# A nanobody against a SAP domain-containing protein from Attini

Target sequence: METLGQIGPVADKIRTSSRPAVYALYRLIFEKEGDRTSRRQLRGFRGFDFNDASDEYGGKLEYAAVFSIGDLTSMCNILGLDYTGSKEELRQRIIRALMNIGT

Starting nanobody, numbered sequentially rather than by an antibody scheme: QVQLQESGGGLVQPGGSLRLSCAASGFPVSRLFLRWYRQAPGEEREFVAFIDGDEGTTNYADSVKGRFTISRDNGKNTLYLQMNSLKPEDTAVYFCVASRPPRPRSWGQGTQVTVSS

The predicted pose of the binder on its target:
């Protein structure tokens, strides 16, 4: 499976985006506070190993509810995703993209 | 603390239907993340369905997809599980579950569903 760092545009955004944007994405994925290793860990991320029929999917949607629309928009920008729509649409879009990296 | 009470379980023939209810008190279901779980004898608890109480986004376990529908009525502060085309393997105690991060999950006491000829 591809990592985020193997997708050129995503790797570029991980490198160049602000620390708050990178840390927001890091917290969504790893559910812990970002630090100076966050960009490296993001580049190595191989995707969530759950699907949309799992409790883990609902759990990630639930966790994502703590983020502002601004944070969710920043995550979409890093991931090369459409950032229009409701907060719920953004959460689903981000999580589904992170389940299907490189596909 | 949210209190949850399930009802609507019972004995039903294969192919039949049941509707489970979960009355919530202490907090509005429209601001909760809501789930149904089930547990057959000797088995671990199994995820069944999820609904975001606010926006209504849902997901279902593959074993129930297309047969079960999770929903809620914000006015009655109640979560529902409509179960159609029931099979013997659906036999279990069904629990409703509510959460609001960072608070831990609250569980109901469960209602028995038995699907048998």
């Amino acid at each position: 499976m591809e990592t985020l760092g193997q997708i050129g545009p995503v790797a570029d955004k991980i490198r160049t985006s602000s620390r708050p944007a990178v840390y927001a994405l890091y917290r969504l994925i790893f559910e812990k506070e970002g630090d100076r290793t966050s960009r490296r860990q993001l580049r190595g991320f191989r995707g969530f190993d759950f699907n949309d029929a799992s409790d883990e999917y609902g759990g990630k949607l639930e966790y994502a509810a703590v983020f502002s629309i601004g944070d969710l928009t920043s995550m979409c920008n890093i991931l090369g995703l459409d950032y229009t729509g409701s907060k719920e649409e953004l959460r689903q879009r981000i999580i589904r993209a992170l389940m299907n990296i490189g596909t | 603390q949210v209190q949850l009470q399930e009802s609507g379980g019972g004995l039903v023939q294969p192919g039949g239907s049941l509707r489970l209810s979960c009355a919530a008190s202490g907090f509005p279901v429209s601001r909760l993340f809501l789930r149904w779980y089930r547990q057959a004898p000797g088995e671990e608890r199994e995820f069944v369905a999820f609904i975001d109480g606010d926006e209504g986004t849902t997901n279902y376990a593959d074993s129930v997809k297309g047969r079960f529908t999770i929903s809620r009525d914000n006015g009655k502060n109640t979560l529902y599980l409509q179960m159609n085309s029931l099979k013997p393997e659906d036999t279990a105690v069904y629990f409703c579950v509510a959460s609001r991060p960072p608070r831990p999950r609250s569980w109901g006491q469960g209602t028995q569903v038995t699907v048998s000829s």

All structures and binding outcomes here come from evaluating computer-generated interfaces, not from measurements.

## The CDR loops around target Gly58, Glu62 and Glu88

The first variant is Phe50Asp + Asp52Gln + Arg100Pro. In the starting nanobody, Phe50 rests on target Gly58, Asp52 forms a salt bridge with target Arg91 while lying near the like-charged Glu88, and Arg100 grazes target Glu62. The variant is expected to be a much weaker binder, so the starting design remains the baseline. No reliable pose emerges. Trading an aromatic ring for a carboxylate beside an acidic surface could be costly, as could losing the salt bridge.

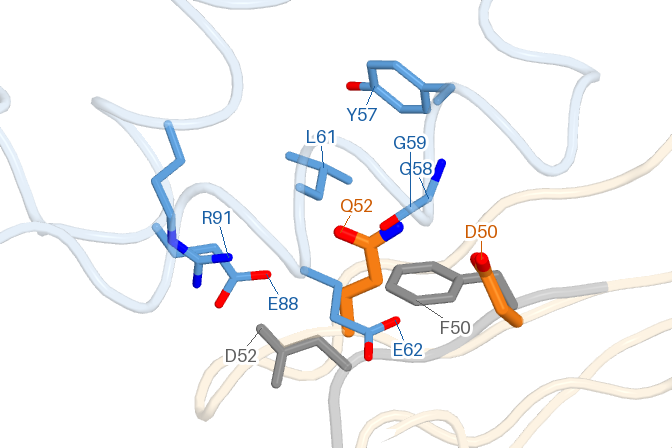
Phe50Asp and Asp52Gln, overlaid on the baseline pose near target Gly58, Glu88 and Arg91, with old side chains gray, new ones orange and target residues blue. In every panel, a dashed line is a polar contact in that particular model; the description keeps to bonds found in a majority of the models.

Phe33Val + Gly56Leu replaces a ring lying against target Glu62 and a glycine with no steady contact. Much weaker binding is expected, and the model cannot place the nanobody with confidence. Valine may be too short to cover Glu62, or leucine may strain CDR2.

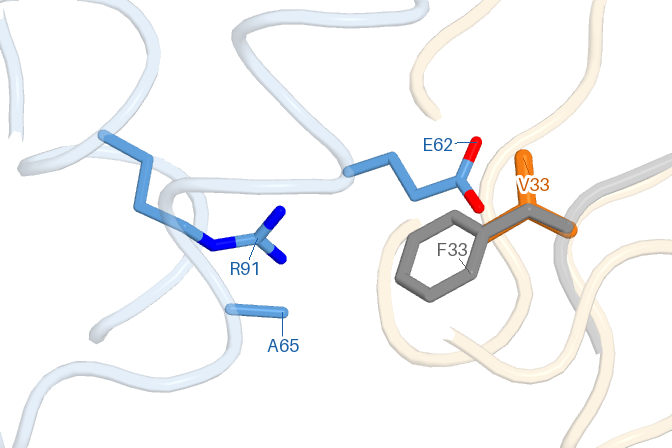
Phe33Val on the baseline pose, with target Glu62, Ala65 and Arg91.

Phe50Ala + Arg100His changes the ring over target Gly58 and the arginine at the edge of target Glu62. This too is expected to be a much weaker binder, with no dependable pose. Glycine leaves room on a helix for a flat ring, which alanine probably cannot fill, though His100 may share the blame.

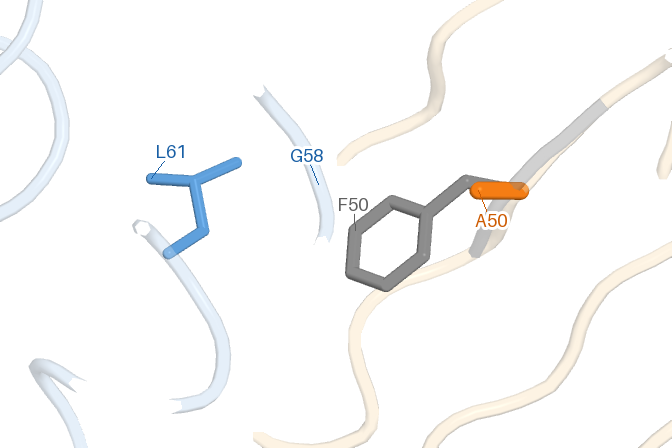
Phe50Ala on the baseline pose, with target Gly58 and Leu61.

Next is Thr57Tyr + Asn59Trp + Arg105Lys. Thr57 hydrogen-bonds to target Glu88 and touches Gln92. Asn59 bonds to the backbone of target Asp52 and Ser54 and rests on target Tyr57, while Arg105 pairs with target Asp55. The prediction is a far weaker binder whose placement is uncertain. Tryptophan is unlikely to reproduce the small amide's backbone bonds, but any of the replacements could contribute.

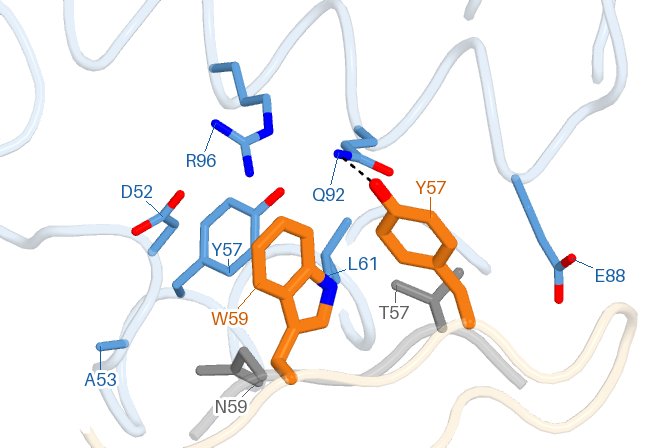
Thr57Tyr and Asn59Trp near target Asp52, Tyr57, Glu88 and Gln92.

Phe33Tyr + Phe50Ser alters the rings that meet target Glu62 and Gly58. The pair is expected to weaken binding greatly, and no convincing complex forms. Both replacements add polarity to what may need to be nonpolar packing.

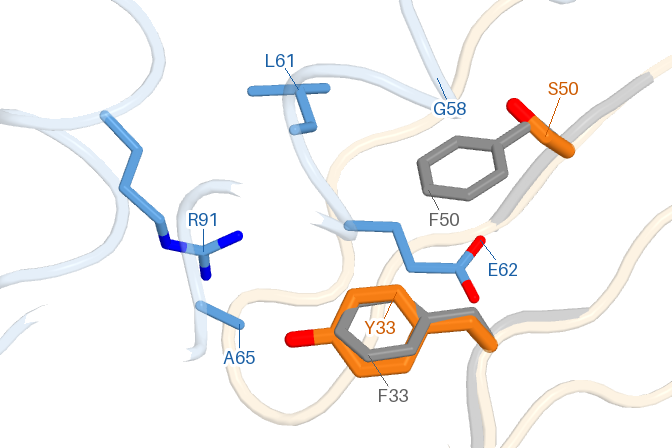
Phe33Tyr and Phe50Ser on the baseline pose, with target Gly58, Leu61 and Glu62.

Phe33Gly removes the side chain lying on target Glu62. On its own, it gives a much weaker predicted binder without a trustworthy pose. The ring seems to matter, whether by covering the target helix or by steadying CDR1.

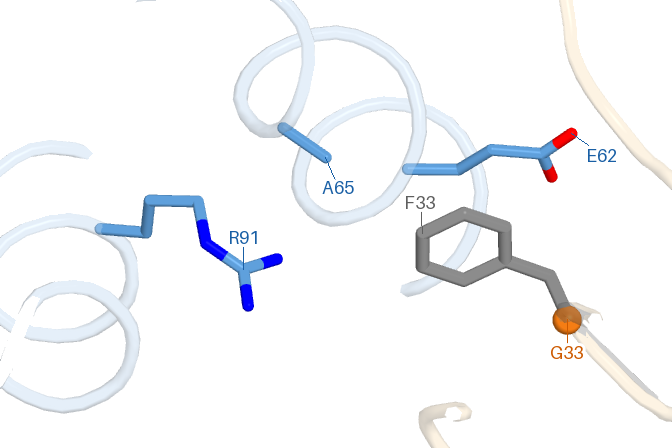
Phe33Gly on the baseline pose, with target Glu62, Ala65 and Arg91.

Ser99Tyr + Pro101Leu changes CDR3, where the serine hydrogen-bonds to target Glu62 and the proline presses against it. A far weaker binder is expected, again without a settled pose, and the starting design is still the baseline. Tyrosine may be too long to bond where serine does, and leucine may reshape the loop.

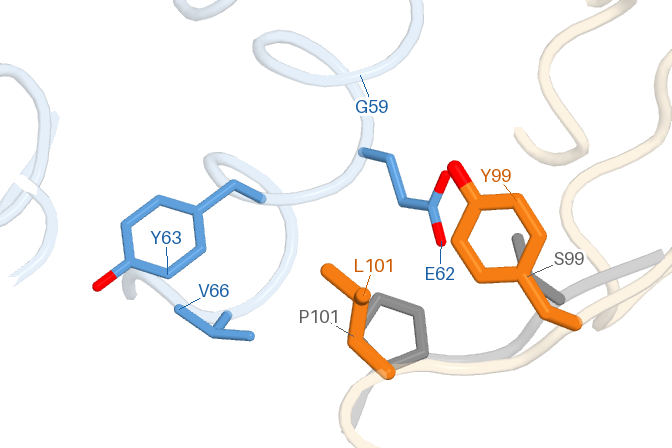
Ser99Tyr and Pro101Leu on the baseline pose, with target Glu62, Tyr63 and Val66.

## CDR2 and its neighbors beside target Glu88

In Val29Ile + Thr57His + Arg103Tyr, only Thr57 starts with steady contacts, to target Glu88 and Gln92. This variant is expected to be a stronger binder and becomes the baseline. His57 packs against target Tyr57 and Gln92, hydrogen-bonds to Gln92 and makes a backbone hydrogen bond with Glu88. Nanobody Glu55 also gains a backbone bond with Glu88 and Pro101 reaches target Val66, while nanobody Asp62 leaves target Ala53.

A ring that can both pack and hydrogen-bond plausibly suits this site. Ile29 and Tyr103 make no steady contact, but indirect effects from them cannot be excluded.

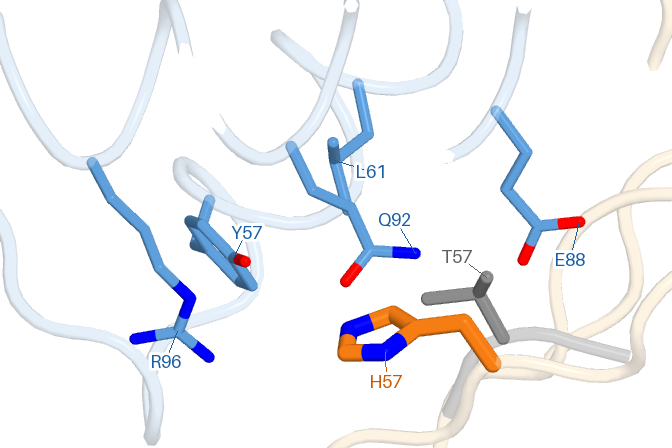
Thr57His among target Tyr57, Glu88 and Gln92.

Arg31Thr + Asp54Phe replaces an arginine with no steady contact and an aspartate that just brushes target Glu88. Binding is expected to be weaker, so neither is kept. The new side chains find no lasting partner, and nanobody Glu55 and His57 lose their backbone bonds with Glu88, suggesting a shift in CDR2.

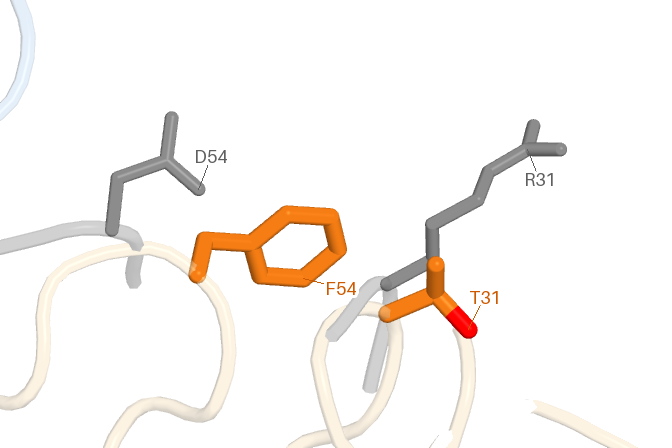
Arg31Thr and Asp54Phe, with no target residue close enough to draw.

Asp54Phe is then made alone, at the same marginal contact with target Glu88. It is also expected to be a weaker binder than the baseline. The same backbone bonds disappear, so the setback does not require Thr31. Asp54 may help shape this version of the loop.

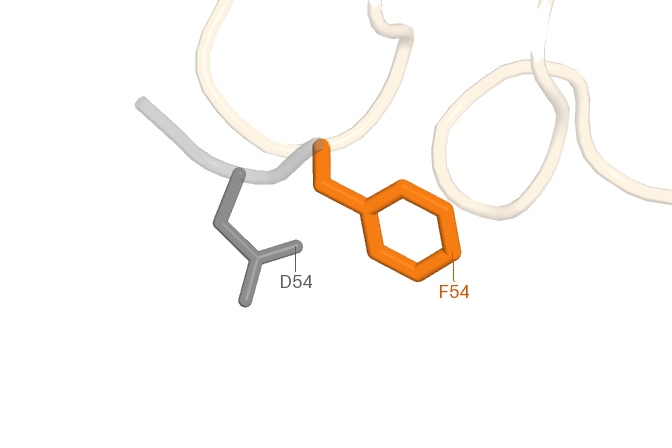
Asp54Phe, with no target residue close enough to draw.

Ile29Val + Asp52Tyr + His57Thr restores the noncontacting Val29, removes the salt bridge to target Arg91 and gives up the histidine that meets target Tyr57, Glu88 and Gln92. The expected result is a much weaker binder with no reliable placement. Since the starting design docks with Val29 and Thr57, Tyr52 is the main suspect, although it is not tested alone.

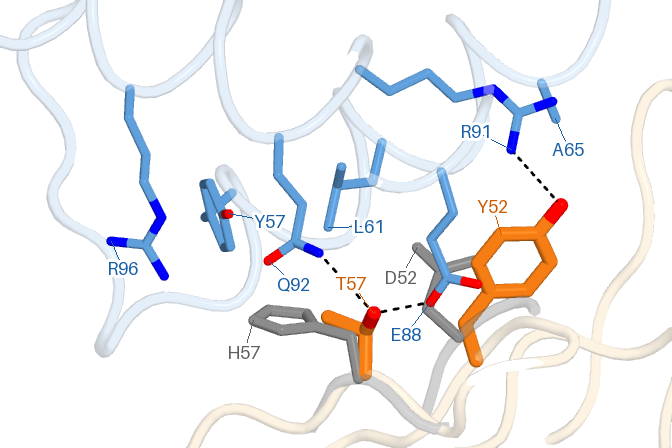
Asp52Tyr and His57Thr near target Tyr57, Glu88, Arg91 and Gln92.

Arg35Asn + Gly53Ser + Asn59Gly affects an arginine bridging target Asp55 and Glu62, a glycine without steady contact, and the amide bonded to the target's Asp52–Ser54 loop. Predicted binding is far weaker, and the pose is unresolved. Losing charge pairing and backbone recognition together is a likely cause.

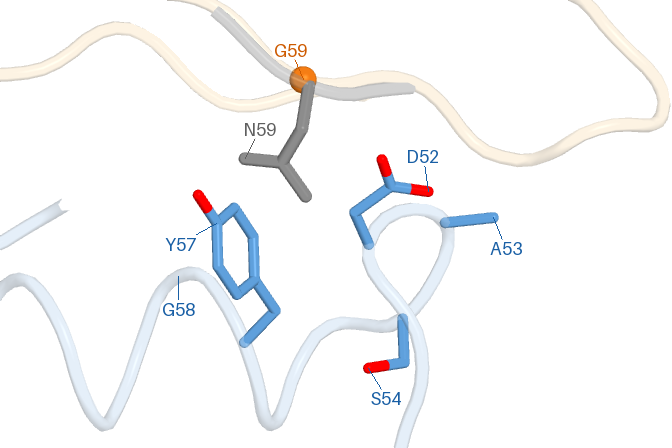
Asn59Gly on the baseline pose, with target Asp52, Ser54 and Tyr57.

Gly53Glu + Asp54Phe changes the noncontacting glycine and the aspartate bordering target Glu88. Together they are expected to make a stronger binder, and both enter the baseline. Glu53 only skims target Ala65, and Phe54 only skims Glu88. Nanobody Lys65 gains a salt bridge with target Asp52, while nanobody Glu55 loses its contacts with Glu88, including the like-charge approach.

Because Phe54 alone is unfavorable, Glu53 makes the difference in this setting. It may rearrange the loop and ease repulsion, but its own contacts explain little.

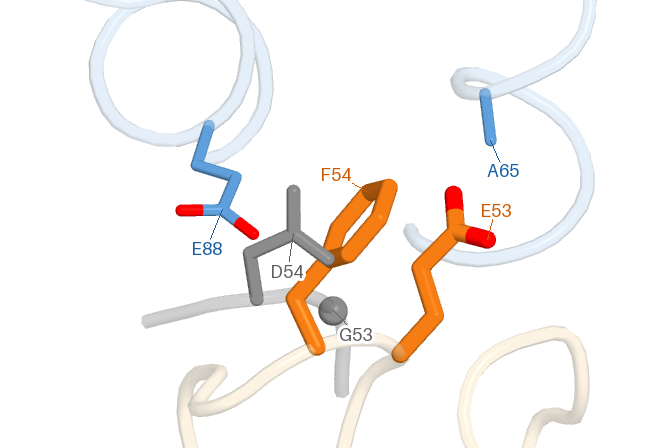
Gly53Glu and Asp54Phe near target Ala65 and Glu88.

## CDR3 along target Glu62 to Val66

Pro101His replaces the proline that packs against target Glu62 and Val66. A stronger binder is expected, and His101 is carried forward. It keeps the Val66 contact, adds packing on target Tyr63 and forms a backbone hydrogen bond with Glu62, as does nanobody Arg100. Elsewhere, Phe50 reaches target Leu61 and His57 makes a backbone bond with target Glu88. Unlike proline, histidine has a backbone NH to offer a carboxylate, which may explain the gain along with the ring's longer reach.

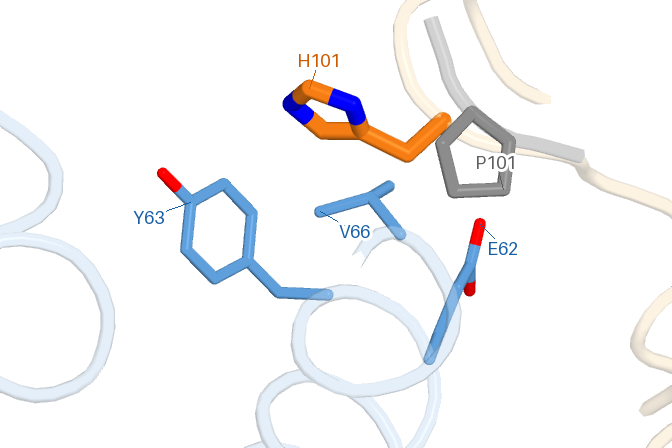
Pro101His beside target Glu62, Tyr63 and Val66.

## The aromatic patch over target Gly58 to Ala65

Phe33Tyr adds a hydroxyl to a ring that now lies across target Glu62 and Ala65. This small addition is expected to yield a much weaker binder and is dropped. Tyr33 still meets Glu62 but not Ala65. Phe50 loses target Leu61, and His57 loses its backbone bond with target Glu88. The hydroxyl may not fit, nudging nearby contacts apart.

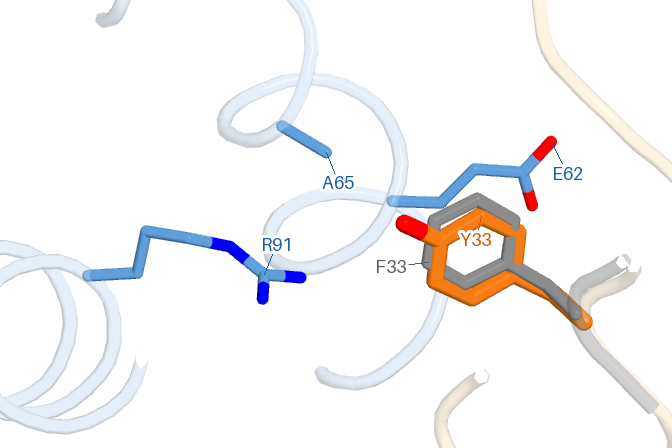
Phe33Tyr with target Glu62, Ala65 and Arg91.

Phe33Trp + Phe50Tyr enlarges the ring on target Glu62 and Ala65 and the one on target Gly58 and Leu61. Far weaker binding is expected, with no credible pose. Aromatic character alone appears insufficient, perhaps because one or both sites lack spare room.

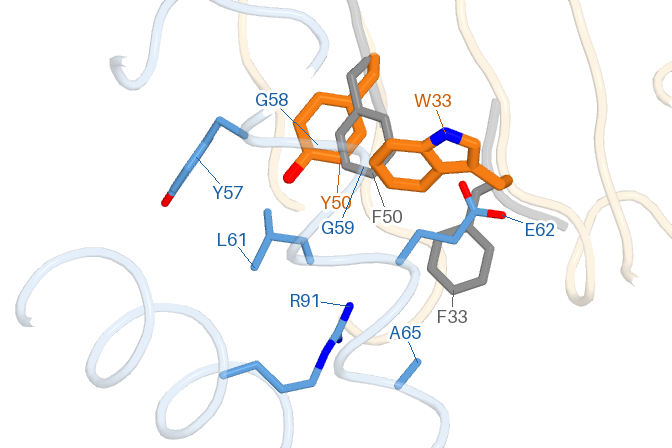
Phe33Trp and Phe50Tyr on the baseline pose, with target Gly58, Leu61, Glu62 and Ala65.

Phe33Leu puts a branched, nonpolar side chain in place of the ring over target Glu62 and Ala65. It is expected to be a much weaker binder, and the model finds no firm pose. With glycine and tyrosine also unfavorable alone, the site seems to need phenylalanine's particular size and flat shape.

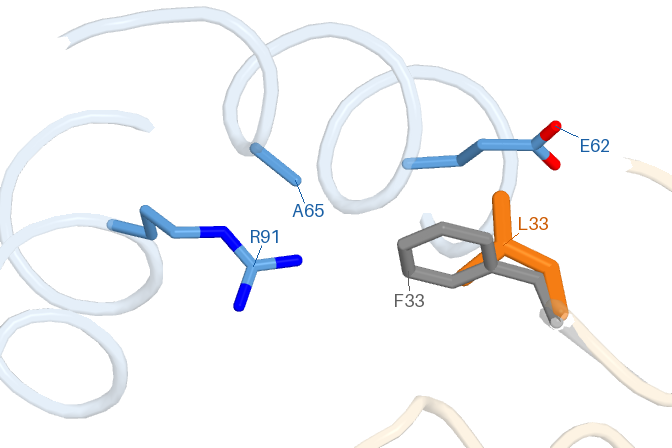
Phe33Leu on the baseline pose, with target Glu62, Ala65 and Arg91.

## What the target wants from a binder

The best design carries Val29Ile + Gly53Glu + Asp54Phe + Thr57His + Pro101His + Arg103Tyr. It has a confidently modelled interface and is expected to be a much stronger binder than the start.

Final sequence: QVQLQESGGGLVQPGGSLRLSCAASGFPISRLFLRWYRQAPGEEREFVAFIDEFEGHTNYADSVKGRFTISRDNGKNTLYLQMNSLKPEDTAVYFCVASRHPYPRSWGQGTQVTVSS

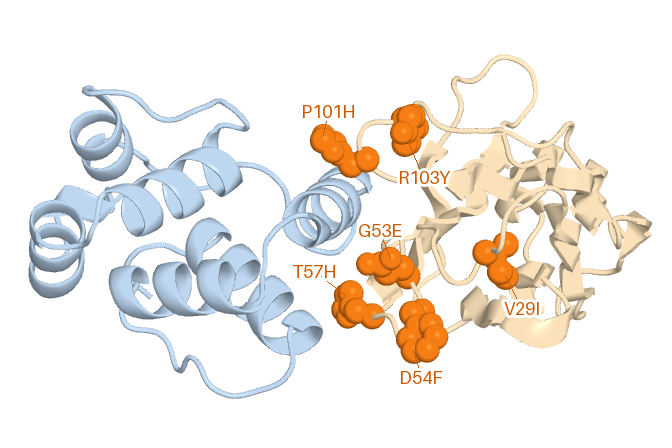
The final complex, with the target pale blue, the nanobody pale orange and side chains that differ from the start as orange spheres.

The predictions favor phenylalanine at nanobody position 33, over target Glu62 and Ala65, and at position 50, over target Gly58 and Leu61. The evidence is firmer for 33, since 50 changes only in combinations.

Around these rings, the modelled interface relies on matched polar groups. Nanobody Arg35, Arg105 and Tyr37 engage target Asp55, with Phe47 packing alongside. Arg35, Ser99 and the CDR3 backbone hold target Glu62. Nanobody Asp52 pairs with target Arg91, and the small amide of Asn59 bonds to the target's loop backbone. These roles rest on contacts and combined replacements rather than individual tests.

At the edges, the predictions favor histidines that pack and hydrogen-bond: at 101 beside target Tyr63 and Val66 and, less cleanly isolated, at 57 beside target Glu88 and Gln92. They argue against shrinking, enlarging or hydroxylating the central phenylalanines, stripping away the polar anchors, or introducing Phe54 without Glu53.